# Designing a nanobody against a Seleniivibrio nucleotidyltransferase family protein

Target, a nucleotidyltransferase family protein from Seleniivibrio (possibly one domain of it): MRFGLKEETIKAINSVFASYPQIEKAVIFGSRAKGNYREGSDIDICLFGNIDFVLLQNIEISLDALNLPYTIDLVVYDNIQNDELKEHVERVGVSFNITY

Starting nanobody, numbered sequentially rather than by an antibody scheme: QVQLQESGGGLVQAGGSLRLSCAASGSGVTFSRMGWYRQAPGKEREFVAGIGRNGVPDYADSVKGRFTISRDNDTVYLQMNSLKPEDTAVYYCAALVRPRGRSGVAEIYWGQGTQVTVSS

Co-folded model of the target and the binder:
Amino acid sequence: MRFGLKEETIKAINSVFASYPQIEKAVIFGSRAKGNYREGSDIDICLFGNIDFVLLQNIEISLDALNLPYTIDLVVYDNIQNDELKEHVERVGVSFNITY
Amino acid sequence: QVQLQESGGGLVQAGGSLRLSCAASGSGVTFSRMGWYRQAPGKEREFVAGIGRNGVPDYADSVKGRFTISRDNDTVYLQMNSLKPEDTAVYYCAALVRPRGRSGVAEIYWGQGTQVTVSS
């Protein structure tokens, strides 16, 4: 279990990301990365890559099709304007799509 | 049924401000990413600003520093400052809508649009 998620859940999400070559890296942040999540906490993921808004919507639709009991919130790193949030992702974020 | 109710559009002088609101409602659904698009006459609809449930905003380059998106549950707001004639457009609220419980098809719903006109 990582981030309060079963490995099968993590694998399912990463299978969706793998189908989008524009995604260079996925990083989990927020409460699940810090370890102060609640059982129903959102999964906050920052995506790196050349990802426009239409592509982001398609990724979200693909994630929804997994039928997981979680809300997955996506942000694209290059679109973040708040320096504090960028710093948080850099400091607290943990790679979600580690390839072994 | 899903409803997106927009308000706050109007006519304003260049340099002025407007605040748009969009209240989303619907039984049996949740609202994921919400945001604003705009369409000027003869142009394609373009992204303006978006915000997820985690409160992280996203802005088009053309509005950075002038517009602020915020969200309170299923109501999203767009504070538009330092308005320019180039901001004249119909502004559409959009929301990614997810069926609650069992999976259905997540879809993007659009409001009817609200006119923003910035005069010189």
């Amino acid at each position: 279990m990582r981030f309060g998620l079963k490995e099968e859940t993590i694998k399912a999400i990463n299978s969706v990301f793998a189908s989008y070559p524009q995604i260079e890296k996925a990083v989990i942040f927020g409460s699940r990365a810090k370890g102060n999540y609640r059982e129903g906490s959102d999964i906050d993921i920052c995506l790196f890559g050349n990802i426009d808004f239409v592509l982001l919507q398609n990724i979200e639709i693909s994630l929804d099709a997994l039928n997981l009991p979680y809300t997955i919130d996506l942000v694209v790193y290059d679109n973040i304007q708040n320096d504090e949030l960028k710093e948080h992702v850099e400091r607290v974020g943990v790679s979600f799509n580690i390839t072994y | 049924q899903v409803q997106l109710q927009e308000s706050g559009g109007g006519l304003v002088q260049a340099g002025g401000s407007l605040r748009l609101s969009c209240a989303a409602s619907g039984s049996g659904v949740t609202f994921s990413r919400m945001g604003w698009y705009r369409q000027a006459p003869g142009k394609e609809r373009e992204f303006v600003a978006g915000i997820g449930r985690n409160g992280v905003p996203d802005y088009a380059d053309s509005v950075k520093g002038r517009f602020t998106i915020s969200r309170d549950n299923d109501t999203v707001y767009l504070q538009m400052n330092s308005l320019k004639p180039e901001d004249t457009a119909v502004y559409y609220c959009a929301a990614l809508v997810r069926p609650r419980g069992r999976s259905g098809v997540a879809e993007i719903y659009w409001g009817q649009g609200t006119q923003v006109t910035v005069s010189s």

All structures and binding changes here are computed predictions, not measurements.

## The CDR3 and CDR2 loops

In the binder's CDR3, S103 has no lasting contact with the target, while I108 rests against target Q57. Is the S103→P + I108→P mutant better than, worse than or tied with the starting design?

Prediction: Worse. The model cannot place this mutant with confidence, so no contacts explain the result. The starting design remains the current lead.

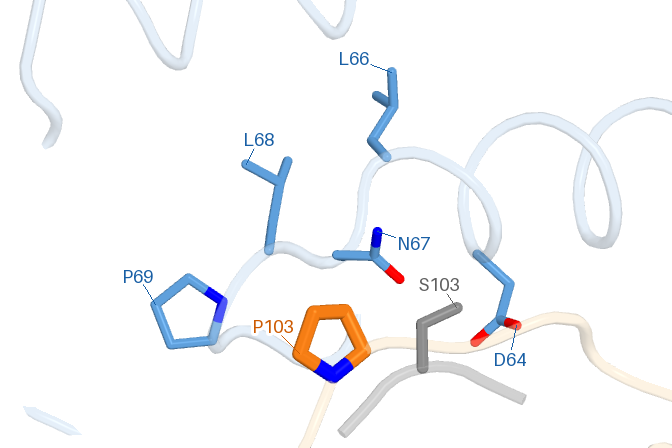
S103→P laid onto the earlier pose near target D64, N67 and L68, with the old side chain gray, the new one orange and target residues blue. These views use one predicted model apiece and draw its polar contacts as dashes; the text follows the consensus of the predictions, so the two can differ.

Does R53→S + A106→V + I108→Y improve binding? Binder R53, in CDR2, grazes target T71 and D73, while A106 and I108 lie against target D64 and Q57.

Prediction: No, it binds far worse, and no reliable pose emerges. The larger CDR3 side chains may crowd the target's helix, but the three replacements cannot be judged separately.

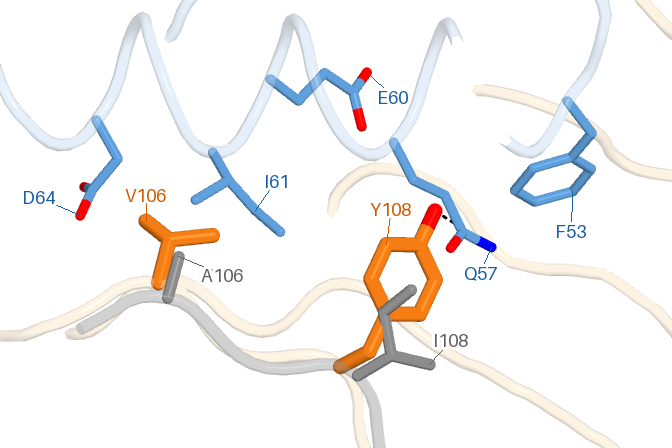
I108→Y and A106→V near target Q57, E60, I61 and D64.

Binder N54, in CDR2, only brushes target D73 and V75, and I108 leans on target Q57. Is N54→L + I108→P an upgrade over the current lead?

Prediction: Yes, it's an upgrade, and it becomes the current lead. L54 settles against target F29, D73 and V75, while P108 makes no lasting contact. Binder R53 gains a salt bridge to target D42, though binder D58 loses its hydrogen bond to target N79. Leucine covering the nonpolar F29 and V75 is a plausible source of the gain, but a contribution from the proline cannot be excluded.

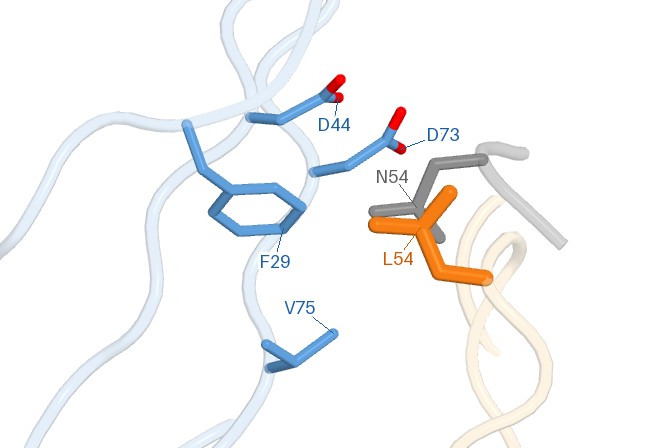
N54→L beside target F29, D44, D73 and V75.

Is G50→I + R53→H + G101→L a gain, a loss or neutral for binding? Binder G50 and G101 skim target F53 and P69, respectively, and R53 forms salt bridges with target D42 and D73.

Prediction: A loss. I50 meets target F53, H53 hydrogen-bonds to target D73, and L101 just reaches target N67. The pose shifts, and binder R98 trades its salt bridge with target D64 for one with D42. Bulk in place of the glycines may push the binder out of its earlier fit.

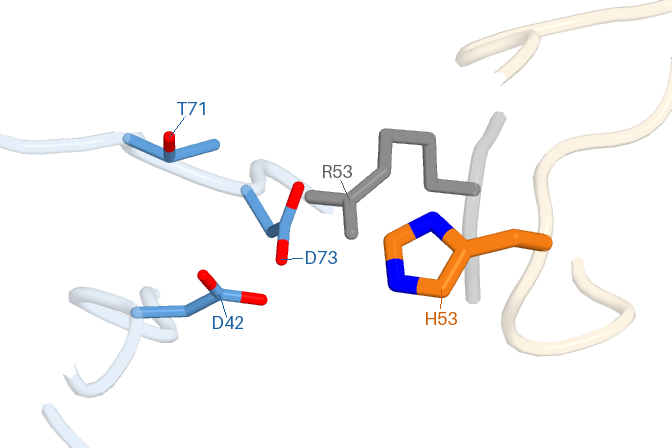
R53→H beside target D42, T71 and D73.

## CDR3 along target D64 and N67

Binder P99 makes no lasting target contact, while S103 lies against target N67 and L68 and shares a backbone hydrogen bond with L68. Is P99→R + S103→P worth pursuing?

Prediction: Yes, it binds far better and takes over as the current lead. R99 also stays off the target and P103 touches only N67, but the backbones of binder G104 and V105 gain hydrogen bonds to target D64. Moving the proline probably reshapes the loop so that its backbone can meet this acidic residue. Both P103 and P108 are now in the lead, so their earlier failure together evidently depends on context.

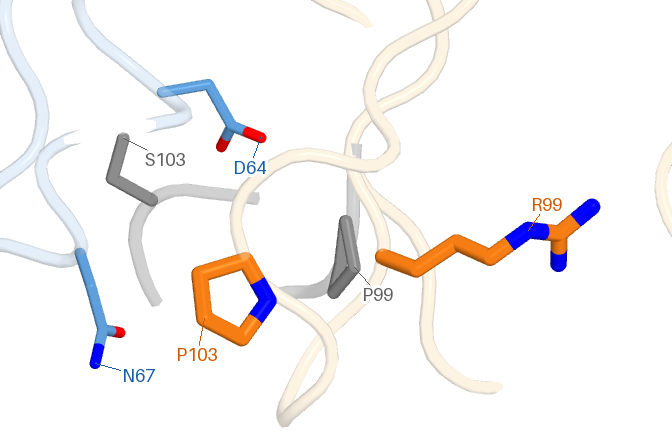
S103→P and P99→R with target D64 and N67, the old binder laid onto the new pose.

Is L96→N + G104→K better, worse or a tie? Binder L96 lies across target Q57, E60 and I61, and G104 bonds to target D64 through its backbone.

Prediction: Far worse. N96 hydrogen-bonds to target Q57 and E60 but leaves I61, and K104 forms a salt bridge with target D64. Binder V105 and A106 lose their backbone bonds to D64, and P103 leaves target N67. The new polar contacts seem a poor exchange for nonpolar packing and a well-seated loop.

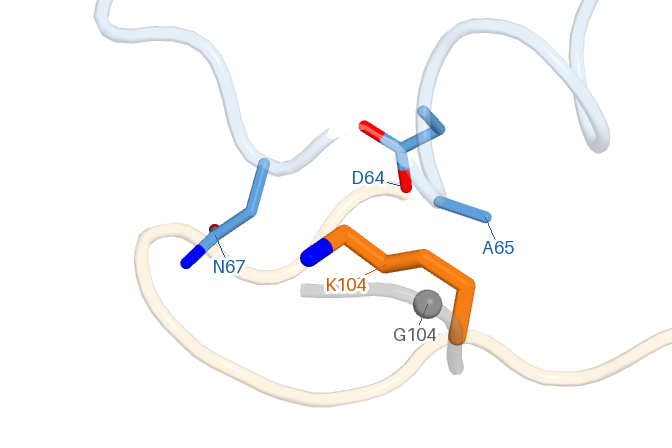
G104→K beside target D64, A65 and N67.

## CDR2 and its neighbors at the target's strands

Does L54→E + V105→L strengthen binding? Binder L54 covers target F29, D73 and V75, and the V105 backbone hydrogen-bonds to target D64.

Prediction: No, it binds far worse. E54 keeps target V75 but loses F29 and brings a negative charge close to D73, which probably repels it. L105 only grazes target D64, and binder R53 loses its salt bridge to target D42.

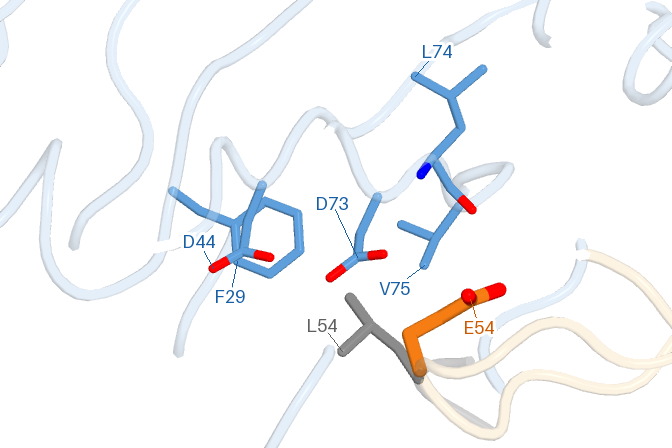
L54→E among target F29, D44, D73 and V75.

Binder R53 pairs with target D42 and D73, L54 sits on target F29, D73 and V75, and P57 touches target Q81. Is R53→N + L54→Y + P57→V an upgrade?

Prediction: Yes, it's an upgrade, and all three replacements enter the current lead. N53 hydrogen-bonds to target D73 and the L74 backbone. Y54 spreads over target F29, D44, V75 and L85 and hydrogen-bonds to D44, while V57 only brushes target N79 and Q81. Tyrosine likely suits this mixed patch because its ring covers nonpolar side chains while its hydroxyl can reach an acid.

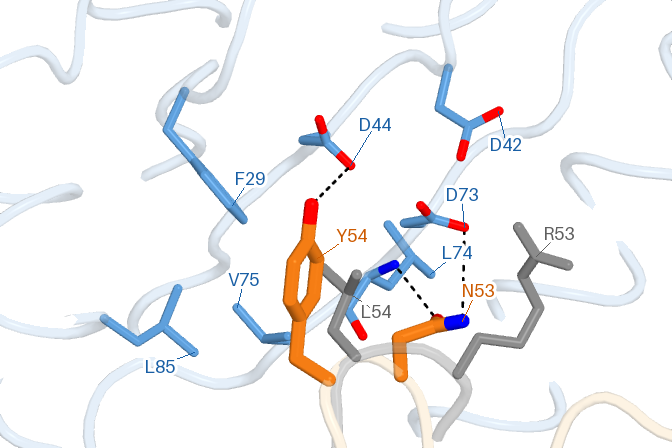
L54→Y and R53→N with target F29, D44, D73, L74, V75 and L85.

Is R33→N + L96→M + A106→H a gain, a loss or neutral? Binder R33, in CDR1, lies along target F53 and L56, forms a salt bridge with E60 and bonds to the L74 backbone. Binder L96 covers target Q57, E60 and I61, and A106 contacts target D64, partly through a backbone bond.

Prediction: A loss. N33 keeps target F53 and hydrogen-bonds to E60 but reaches neither L56 nor L74. M96 makes only glancing contact. H106 adds a hydrogen bond to target D64, while binder R98 loses its salt bridge there. Asparagine seems too short to do arginine's several jobs, though the other replacements may share the blame.

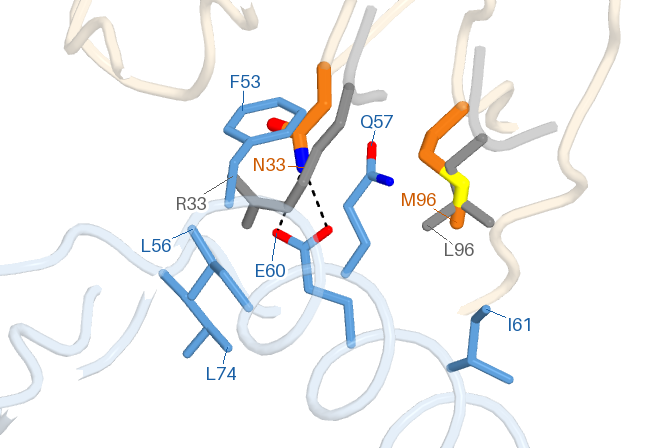
R33→N and L96→M facing target F53, L56, Q57, E60, I61 and L74.

Binder N53 bonds to target D73 and L74, and Y54 spans target F29, D44, V75 and L85. Is N53→R + Y54→L, which restores two earlier residues, worth pursuing?

Prediction: No, it binds worse. R53 forms a salt bridge with target D73 but misses the L74 backbone, and L54 reaches neither target D44 nor L85. Since V57 stays in place, this supports the value of N53 and Y54 as a pair, without separating their contributions.

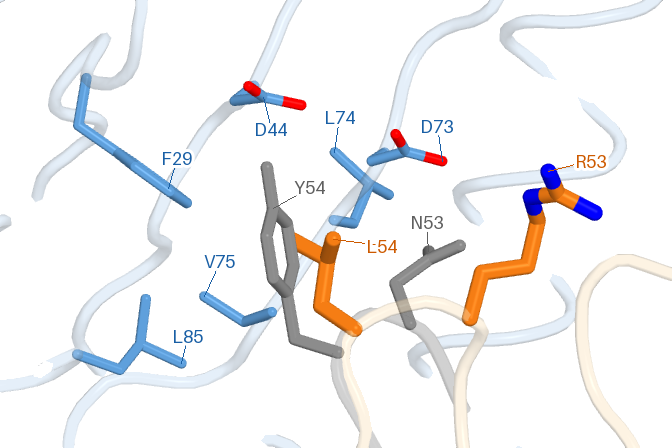
Y54→L and N53→R with target F29, D44, D73, L74, V75 and L85.

## The helix around target E60 and the loop beyond it

Is S32→D + L96→Q better, worse or a tie? Binder S32, in CDR1, hydrogen-bonds to target E60, and L96 rests on target Q57, E60 and I61.

Prediction: Far worse. D32 has no lasting contact, and Q96 keeps only target Q57. Aspartate probably avoids the like-charged E60, and glutamine is a poor partner for the nonpolar I61. With asparagine and methionine also fitting less fully, position 96 appears to suit leucine's branched, nonpolar shape.

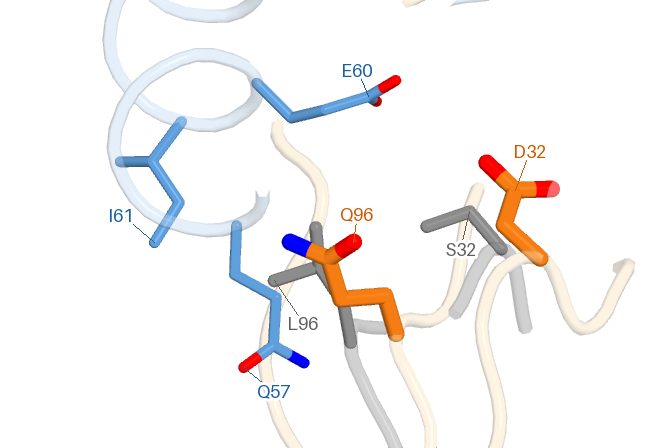
L96→Q and S32→D near target Q57, E60 and I61.

Binder P103 touches target N67, and the G104 backbone bonds to target D64. Does P103→Y + G104→V improve binding?

Prediction: No, it binds far worse. Y103 lies against target N67 and L68, while V104 forms a backbone bond with target L68 and touches Y70. Neither binder 104 nor A106 keeps its backbone bond to target D64. As with K104, the loop seems to leave an arrangement that may depend on glycine's small size and flexibility.

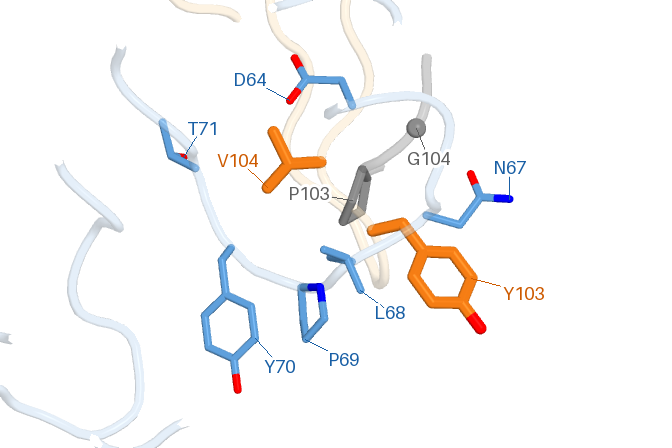
P103→Y and G104→V near target D64, N67, L68 and Y70, the old binder laid onto the new pose.

## Across the three binding loops

Is Y54→N + V57→P an upgrade over the current lead? Binder Y54 covers target F29, V75 and L85 and bonds to D44, while V57 skims target N79 and Q81.

Prediction: No, it's a large downgrade, with no dependable pose. Earlier leads tolerate P57, so losing the tyrosine ring is the likelier cause, although no contacts are available to confirm this.

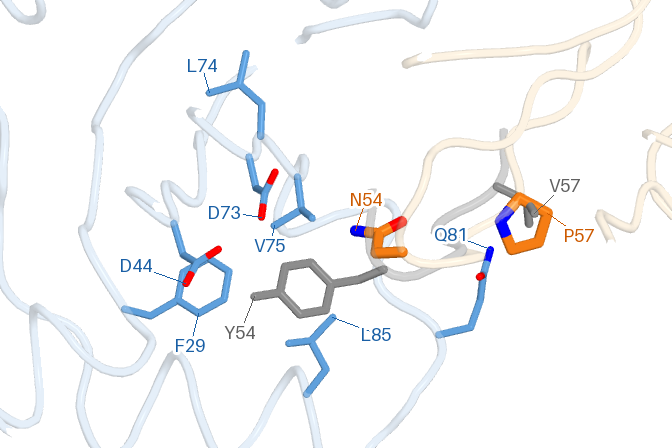
Y54→N and V57→P laid onto the earlier pose, with target F29, D44, V75, Q81 and L85.

Binder R33 links target F53, L56, E60 and L74, and V56 nestles against target V75, N79 and I80. Is the conservative R33→K + V56→I a gain, a loss or neutral?

Prediction: A large loss. The model finds no convincing placement, so any reason is tentative. Lysine keeps the charge but lacks arginine's broad hydrogen-bonding head, and isoleucine may overfill the space that valine occupies.

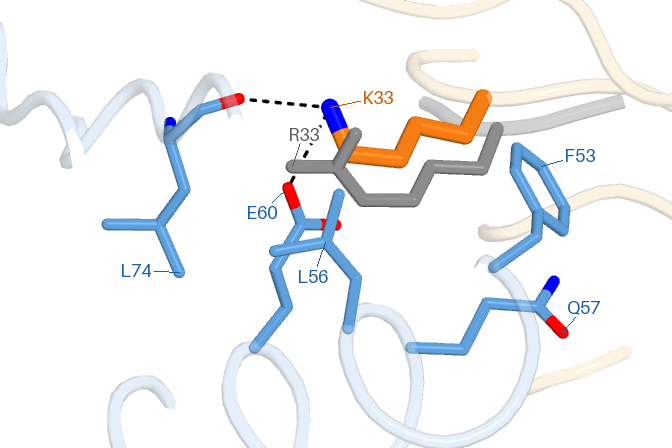
R33→K beside target F53, L56, E60 and L74.

Is R98→P + A106→Q worth pursuing? Binder R98 forms salt bridges with target E60 and D64, and A106 sits against D64 and bonds to it through the backbone.

Prediction: No, it binds far worse. P98 hardly reaches target D64, and Q106 touches it without the backbone bond. Binder R99 steps in with a salt bridge and a backbone bond to D64, but P103 leaves target N67. The rearranged loop apparently cannot make up for an arginine that serves both acids.

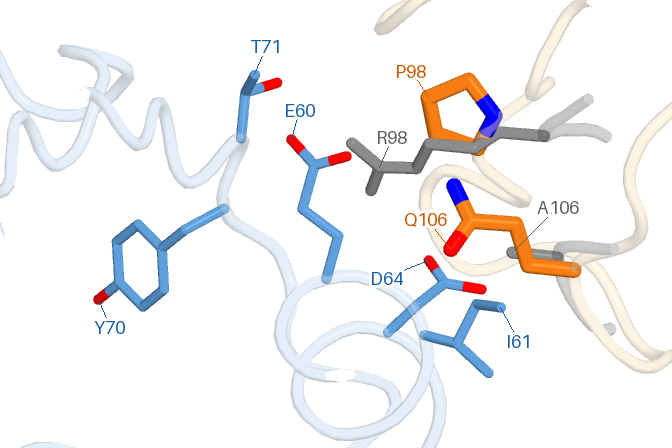
A106→Q and R98→P near target E60, I61 and D64.

Binder S32 bonds to target E60, Y54 occupies the patch around target F29 and D44, and P103 meets target N67. Is S32→D + Y54→H + P103→K better, worse or a tie?

Prediction: Far worse, and the pose is too uncertain to read. Three contact sites change at once. Repulsion from E60, a shorter ring at 54 and a looser CDR3 could each contribute.

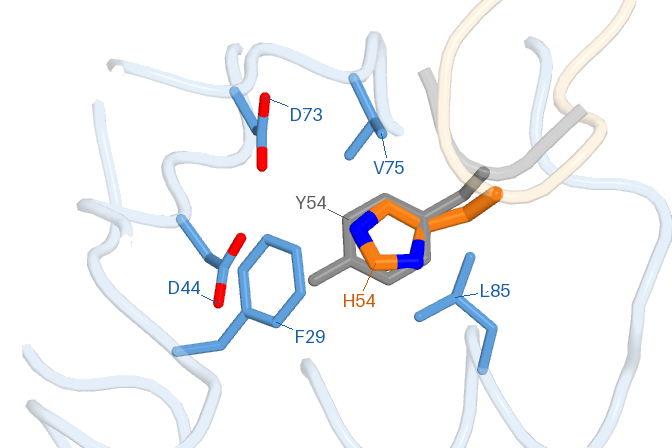
Y54→H among target F29, D44, D73, V75 and L85.

Does S32→D + G50→H make the binder hold the target better? Binder S32 hydrogen-bonds to target E60, and G50 lies just within reach of target F53.

Prediction: No, it binds far worse, and the complex cannot be modelled reliably. Every mutant carrying D32 fares badly, consistent with repulsion from E60, though it is never tested alone. Histidine may also crowd target F53.

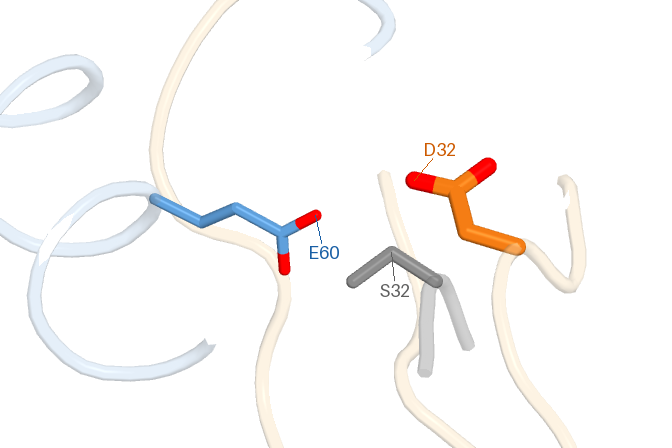
S32→D beside target E60.

Binder D58 leans on target F53 and hydrogen-bonds to its backbone, while A106 touches target D64 and makes a backbone bond to it. Is D58→G + A106→T an upgrade?

Prediction: No, it's a large downgrade. G58 loses hold of the target. T106 keeps alanine's contacts and adds a hydrogen bond to target D64, but binder R98 loses its salt bridge there, as it does with H106. Removing the anchor at F53 and competing with R98 are both plausible costs.

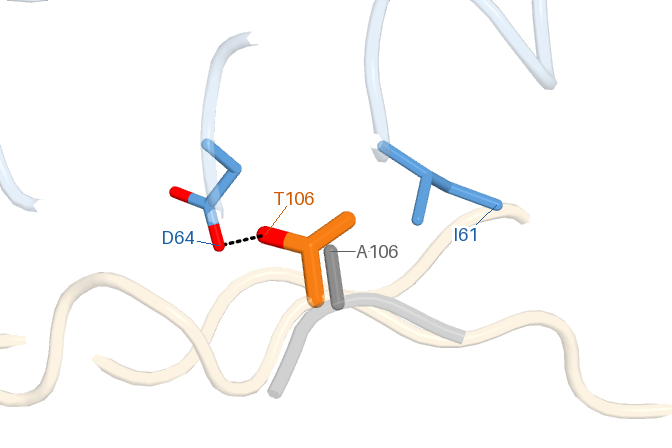
A106→T beside target I61 and D64.

## The whole interface

The best design is the lead established by R53→N + L54→Y + P57→V. Relative to the start, it carries R53→N + N54→Y + P57→V + P99→R + S103→P + I108→P. It is predicted to bind far better, with a confidently modelled interface.

Final sequence: QVQLQESGGGLVQAGGSLRLSCAASGSGVTFSRMGWYRQAPGKEREFVAGIGNYGVVDYADSVKGRFTISRDNDTVYLQMNSLKPEDTAVYYCAALVRRRGRPGVAEPYWGQGTQVTVSS

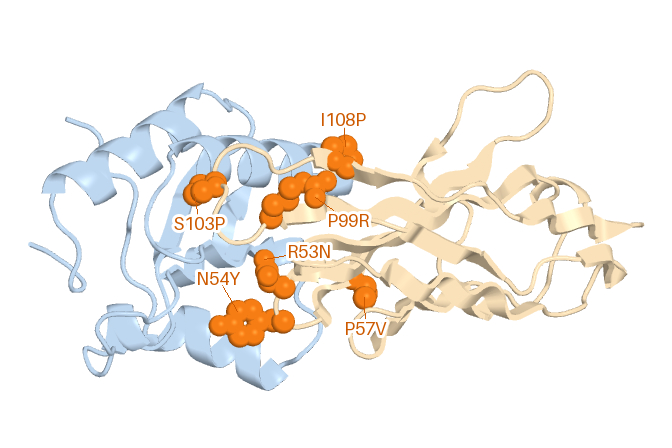
The final complex, with the target pale blue, the binder pale orange and side chains that differ from the start as orange spheres.

What does this target want from a binder? Because the replacements come in groups, each preference is an inference. At the target's strands, the predictions favor tyrosine at binder 54, covering target F29, V75 and L85 while bonding to D44. Beside it they favor asparagine at 53, bonding to target D73 and the L74 backbone, and a compact valine at 56.

Along the target's helix, they favor arginines at binder 33 and 98 for target E60 and D64, serine at 32 for E60, and leucine at 96 against Q57, E60 and I61. Binder F47 and D58 hold target F53, and binder Y37 meets target V54. In CDR3, the favored loop has proline at 103, glycine at 104 and alanine at 106, with the backbone of 104 to 106 bonding to target D64.

The predictions disfavor acidic residues at binder 32 and 54, bulk at 50, 104 and 106, polar substitutes at 96, and removal of R33, D58 or R98. A new salt bridge or hydrogen bond does not appear to pay when it displaces the packing and backbone bonds already in place.